How can a small protein hold on to a surface where charged side chains lie among small nonpolar patches? Burying a charge costs it its contact with water, so a binder has to balance shape against electrostatics. This is the problem posed by the gamma subunit of heterotetrameric sarcosine oxidase from Eilatimonas milleporae.

The target sequence, possibly a single domain: MQPDMQAQLGLGALSMTDGCVSKKPGCLLRQRPDLGLLAVQGDAGDAGFQASFERLFAVMPPDAGQVADSGPLSIARVARCEYLICGRHAHIADLKAREHTSRGDVSCWILDITHGQAIFDLEGHRAHDILAASCGLDMRLGAFPVASATRTRFAHIPAYIERRGLEGFRLVVERPLAVYIRDWIETGMDALR

The starting design, a helical minibinder of 92 residues: MRKYDKFNEKYYQKLKKVKKMALEILKNFFSEEDVKEIEELMKKTKTENALFNFLFSKVRDYADEKGLSQERKDELADKKLDLKMIADNIPF

All structures and effects on binding described here are computed, not measured. Each step edits the binder and is compared with the current lead, initially the starting design.

## Step 1: Positions 11 and 84

Problem: What happens with phenylalanine in place of both Tyr11 and Lys84?

Solution: Predicted affinity decreases, and the starting design stays. Phe84 gives up a salt bridge to the target's Glu123, but removes a positive charge near its Arg30 and Arg32. Phe11 still rests on target Gly71 and Pro72. Either edit could be responsible.

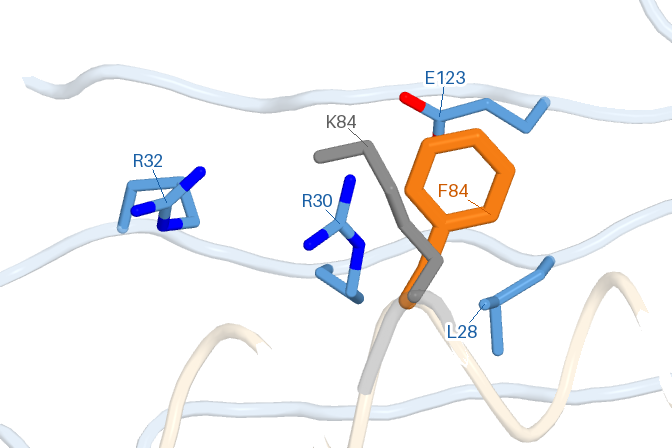
Phenylalanine (orange, new) in place of Lys84 (gray, old), with target Leu28, Arg30, Arg32 and Glu123 in blue. The close-ups each come from a single predicted structure, whose polar contacts are dashed; the description keeps to bonds found in a majority of the models.

## Step 2: Positions 84 and 92

Problem: What if phenylalanine in place of Lys84 comes with tyrosine in place of Phe92?

Solution: This pair is predicted to boost binding, and both edits enter the current lead. Phe84, on helix 4, lies against target Arg30 and Glu123, where relief from charge repulsion may repay the lost salt bridge. At the binder's tail, Tyr92 keeps contact with target Arg88 but leaves Pro72. Neither edit can take sole credit.

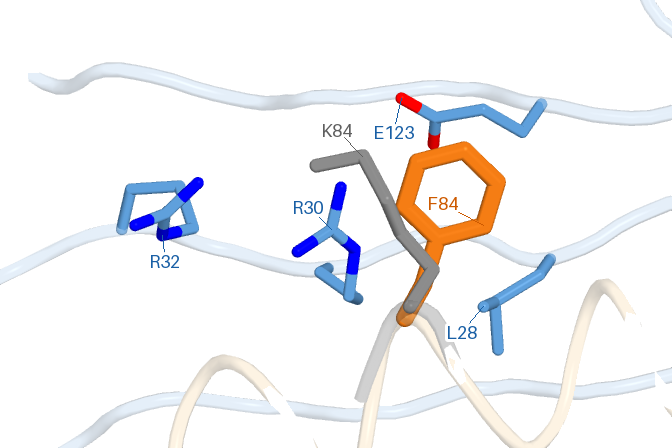
Phenylalanine in place of Lys84, beside target Leu28, Arg30, Arg32 and Glu123.

## Step 3: Positions 11 and 68

Problem: How does phenylalanine fare in place of both Tyr11 and Leu68?

Solution: It comes out behind in the prediction, and neither edit is kept. Loop position 68 has no lasting target contact either way, and the ring at 11 still meets target Gly71 and Pro72. These contacts leave the loss unexplained, though two setbacks with Phe11 suggest that the tyrosine hydroxyl matters.

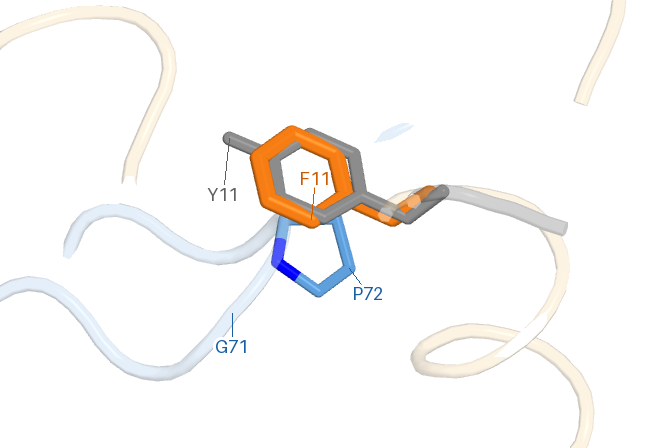
Phenylalanine in place of Tyr11, beside target Gly71 and Pro72.

## Step 4: Positions 7 and 78

Problem: What follows from tryptophan in place of Phe7 and glycine in place of Asp78?

Solution: The modelled interaction gets weaker, so the current lead stands. Trp7 retains the contacts with target Ala90, His91 and Asp94, adding a hydrogen bond to the last. Gly78 trades a salt bridge to target Lys23 for a backbone hydrogen bond, and the binder shifts. The lost charge pair, or glycine's loosening of helix 4, may be the cost.

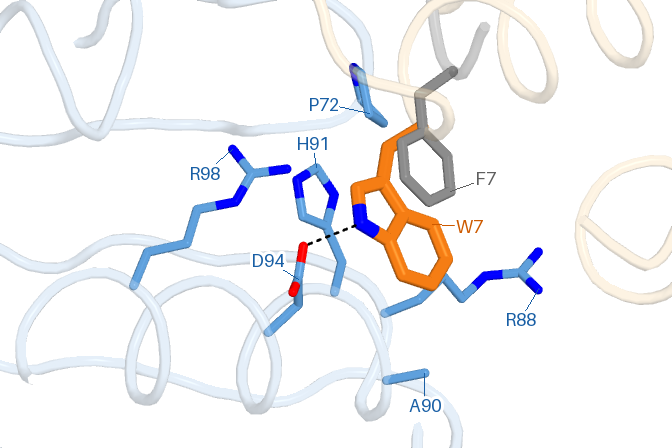
Tryptophan in place of Phe7, near target Ala90, His91 and Asp94.

## Step 5: Positions 3 and 81

Problem: What about glutamate in place of Lys3 and tryptophan in place of Leu81?

Solution: Predicted affinity decreases sharply, and both edits are dropped. The variant cannot be placed reliably on the target. In the current lead, Leu81 nestles against target Cys27, Leu28 and Glu123, where tryptophan may be too large. Lys3 touches target Asp94, which could repel a glutamate.

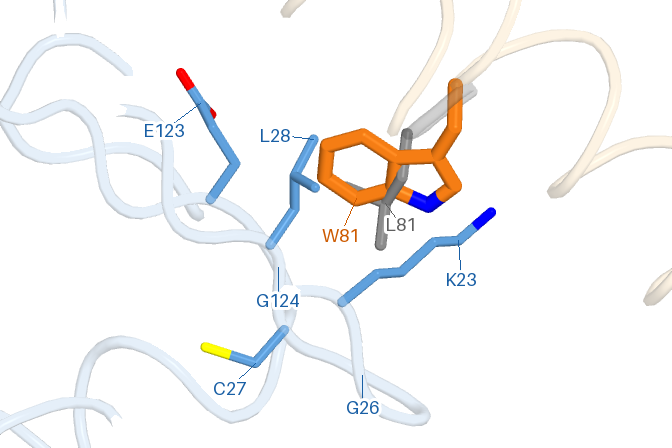
Tryptophan in place of Leu81, near target Cys27, Leu28 and Glu123.

## Step 6: Positions 1 and 92

Problem: What comes of leucine in place of Met1 and alanine in place of Tyr92?

Solution: Predicted affinity is about the same, and the current lead remains. Position 1 loses a faint contact with target Arg98, while Ala92 only grazes target Arg88. The ring at 92 seems dispensable, although a gained salt bridge from binder Arg60 to target Glu167 may mask its loss.

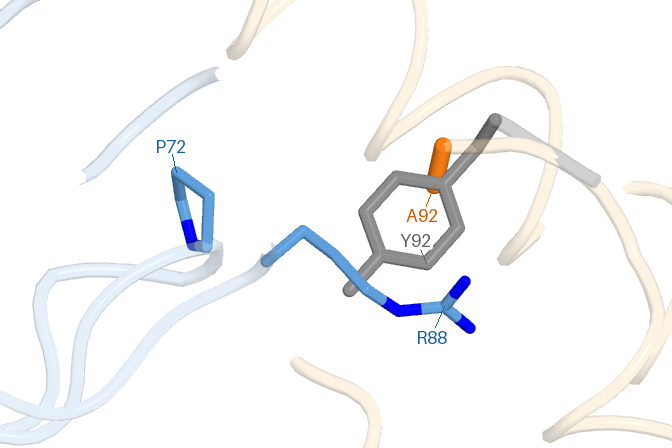
Alanine in place of Tyr92, with target Pro72 and Arg88.

## Step 7: Positions 11 and 92

Problem: How does the design respond to alanine in place of Tyr11 and glutamate in place of Tyr92?

Solution: The modelled interaction gets much weaker, and the pair is discarded. Where tyrosine covers target Gly71 and Pro72, Ala11 scarcely reaches the proline. Glu92 only brushes target Arg88 and His91, forming no salt bridge. Since step 6 tolerates losing the ring at 92, the likelier causes are the missing ring at 11 or the new charge.

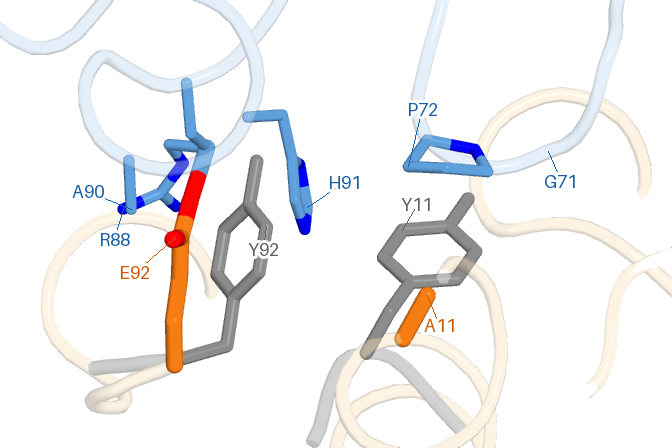
Glutamate in place of Tyr92 and alanine in place of Tyr11, near target Gly71, Pro72, Arg88 and His91.

## Step 8: Positions 3 and 7

Problem: What changes with arginine in place of Lys3 and methionine in place of Phe7?

Solution: The variant comes out roughly level in the prediction and is not adopted. Arg3 loses lysine's contact with target Asp94. Met7 holds target His91 and Asp94 but misses Ala90, suggesting that a flexible nonpolar chain can do much of the ring's work.

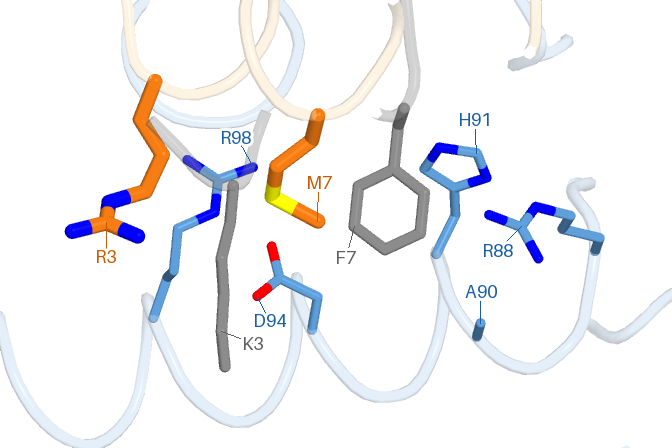
Methionine in place of Phe7 and arginine in place of Lys3, with target Ala90, His91 and Asp94.

## Step 9: Positions 7 and 53

Problem: What results from aspartate in place of Phe7 and arginine in place of Asn53?

Solution: The pair is predicted to diminish binding greatly and is set aside. No dependable arrangement of the complex emerges. Aspartate would put a negative charge beside target Asp94, while a long arginine on helix 3 may forfeit Asn53's hydrogen bond to the backbone of target Arg164.

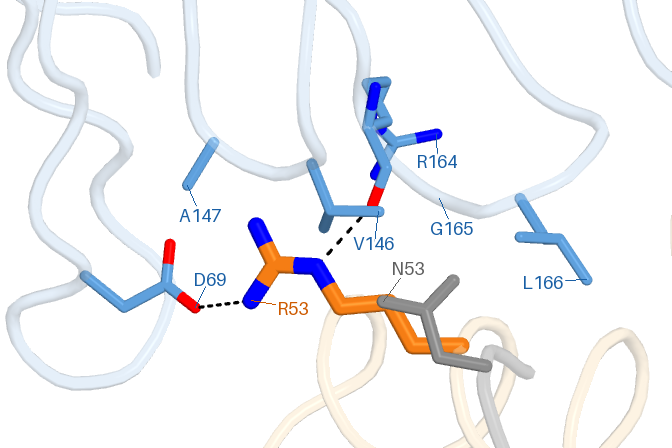
Arginine in place of Asn53, near target Arg164, Gly165 and Leu166.

## Step 10: Positions 4 and 88

Problem: What do phenylalanine in place of Tyr4 and glycine in place of Asp88 do?

Solution: Predicted affinity decreases, leaving the current lead unchanged. Position 4 loses its contact with target Arg98. Gly88 cannot make aspartate's salt bridges to target Arg30 and Arg32, and binder Phe84 also parts from that Arg30. Leaving these arginines without their partner plausibly contributes.

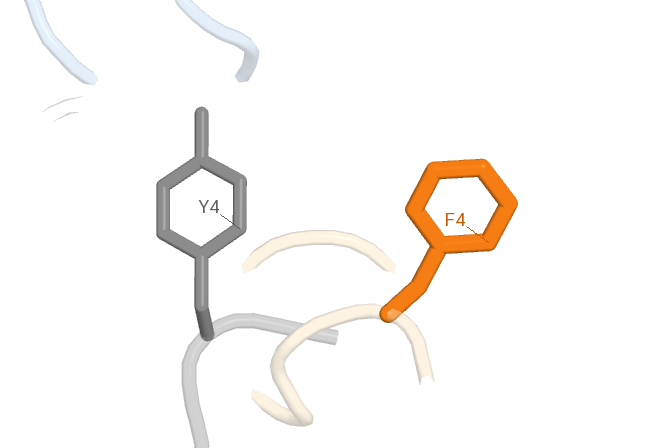
Phenylalanine in place of Tyr4, with the old binder laid onto the new pose and no target residue near enough to draw.

## Step 11: Positions 78 and 92

Problem: What is the effect of valine in place of Asp78 and glutamate in place of Tyr92?

Solution: The variant comes out far behind in the prediction and is dropped. Its position on the target is uncertain, but valine cannot reproduce Asp78's salt bridge to target Lys23. Glu92 again accompanies a large loss, so an acid may be a poor substitute for the ring lying against target Arg88.

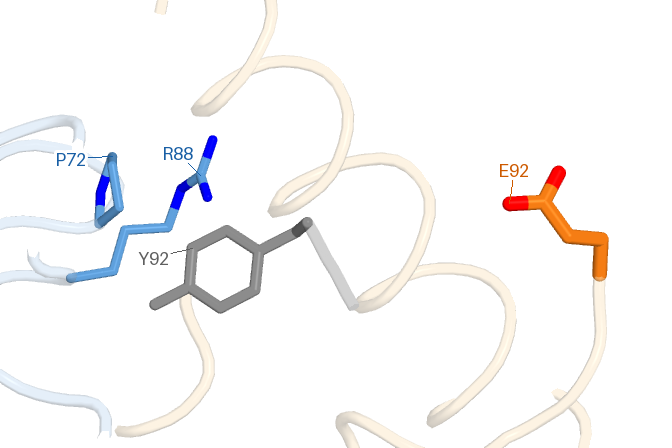
Glutamate in place of Tyr92, laid onto the earlier design's pose beside target Pro72 and Arg88.

## Step 12: Positions 56 and 82

Problem: How about methionine in place of Phe56 and glutamine in place of Asp82?

Solution: Together they are predicted to diminish binding, and neither is kept. Phe56 skims target Glu167, whereas Met56 settles against target Glu123. The binder shifts, drawing its Leu81 off target Cys27 and Glu123. Neutral Gln82 loses the salt bridge to target Lys23. Either disruption could account for the result.

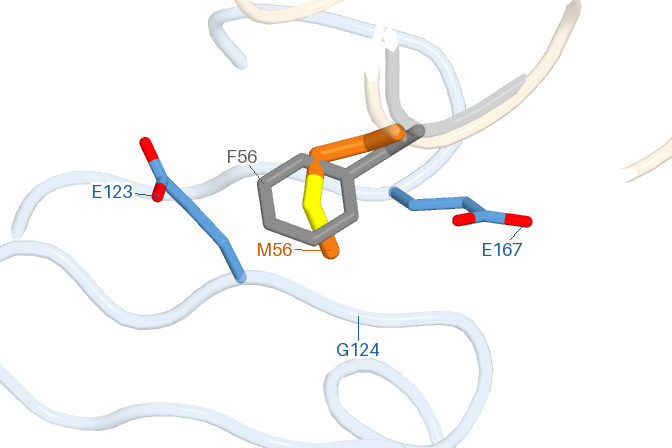
Methionine in place of Phe56, with the old binder laid onto the new pose, near target Glu123, Gly124 and Glu167.

## Step 13: Positions 53 and 78

Problem: What happens with arginine in place of Asn53 and lysine in place of Asp78?

Solution: The modelled interaction gets far weaker, and the current lead stays. The new contacts cannot be read reliably. Lys78 would turn an attraction to target Lys23 into repulsion, and Arg53 again may break the hydrogen bond to the target backbone at Arg164.

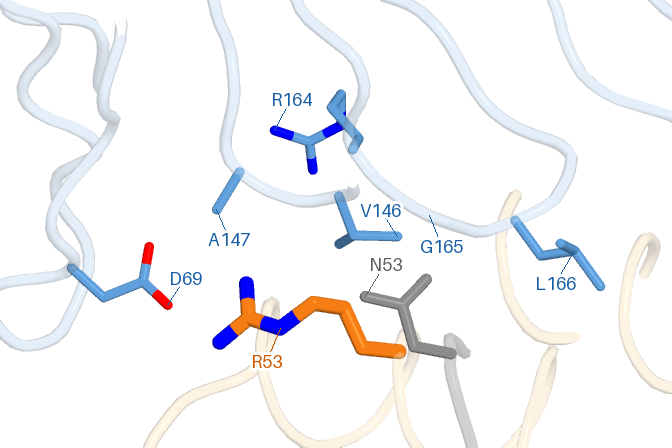
Arginine in place of Asn53, with target Asp69, Val146, Arg164 and Leu166.

## Step 14: Positions 81 and 88

Problem: What follows from proline in place of Leu81 and glutamate in place of Asp88?

Solution: Predicted affinity decreases steeply, so both are discarded. Pro81 keeps only target Leu28 among leucine's partners and may distort helix 4. The binder shifts, and its Asp82 loses the salt bridge to target Lys23. Glu88 preserves the bridges to target Arg30 and Arg32, but its longer chain nears the like charge of target Asp34.

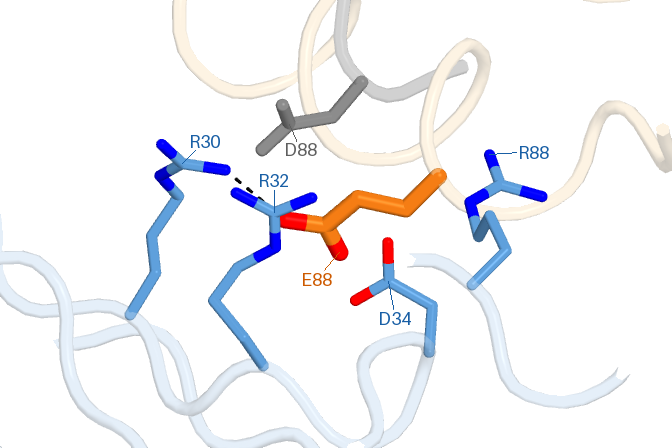
Glutamate in place of Asp88, among target Arg30, Arg32, Asp34 and Arg88.

## Step 15: Positions 7 and 82

Problem: What if methionine in place of Phe7 comes with arginine in place of Asp82?

Solution: This variant falls far behind in the prediction and is not retained. Met7 again meets target His91 and Asp94, as it does without evident cost in step 8. Suspicion therefore falls on Arg82, which replaces a salt bridge to target Lys23 with a like charge.

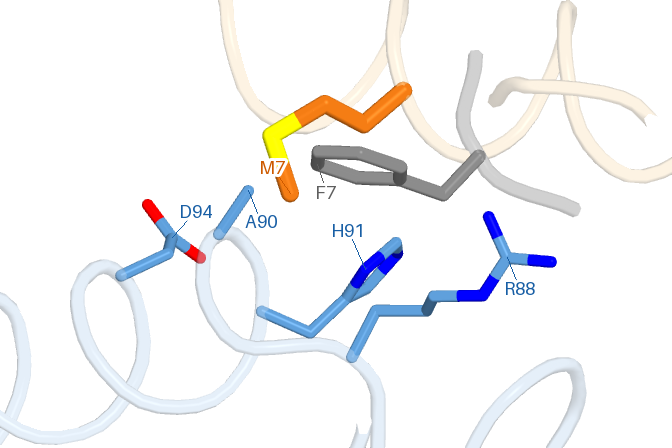
Methionine in place of Phe7, near target Arg88, Ala90, His91 and Asp94.

## Step 16: Positions 3 and 57

Problem: What comes of leucine in place of Lys3 and aspartate in place of Ser57?

Solution: Predicted affinity increases, and both edits join the current lead. Asp57, on helix 3, rests against target Leu166, which serine hardly reaches, while Leu3 lets go of target Asp94. Binder Tyr11 gains a hydrogen bond to the backbone of target Gly71, and binder Thr47 now touches that glycine. Closer seating may explain the gain, but the two edits' shares cannot be separated.

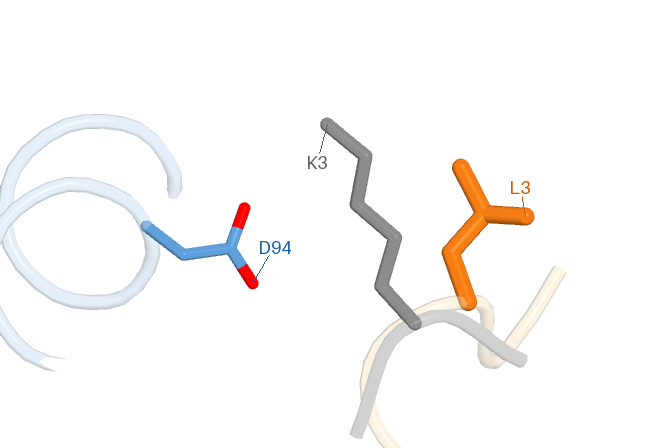
Leucine in place of Lys3, with target Asp94.

## What the predictions favor

The best design overall carries Leu3, Asp57, Phe84 and Tyr92, and comes out ahead of the start with a confidently predicted interface.

Its sequence: MRLYDKFNEKYYQKLKKVKKMALEILKNFFSEEDVKEIEELMKKTKTENALFNFLFDKVRDYADEKGLSQERKDELADKKLDLFMIADNIPY

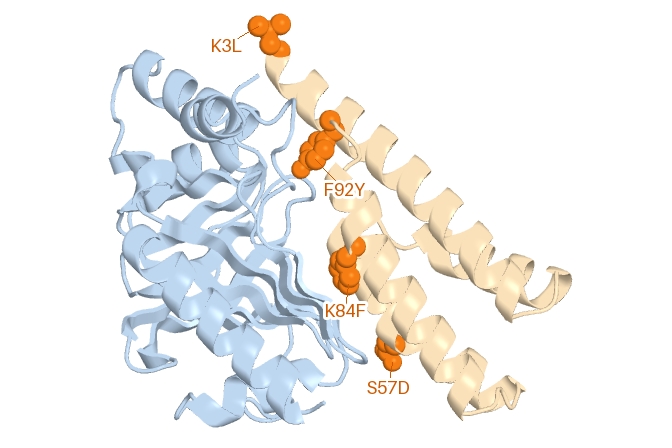
The whole final complex, with the target pale blue, the binder pale orange and side chains that differ from the start as orange spheres.

Along binder helix 4, the predictions favor acids facing the target's positive charges: Asp78 and Asp82 for its Lys23, and Asp88 for its Arg30 and Arg32. Nonpolar side chains lie between them, with Leu81 and Met85 around target Leu28, and Phe84 against target Arg30 and Glu123.

On helix 1, they favor tyrosine at 11 over target Gly71 and Pro72, and phenylalanine at 7, where methionine appears tolerable. On helix 3, short polar side chains appear to suit, with Asn49 and Asn53 bonding to the target backbone at Arg164 and Asp57 meeting target Leu166.

Because the edits come in pairs, the cautions are inferences. The predictions argue against removing or reversing the acidic charges at 78, 82 and 88, putting tryptophan or proline at 81, or trimming Tyr11. They also disfavor arginine at 53 and an acid at 7 or 92.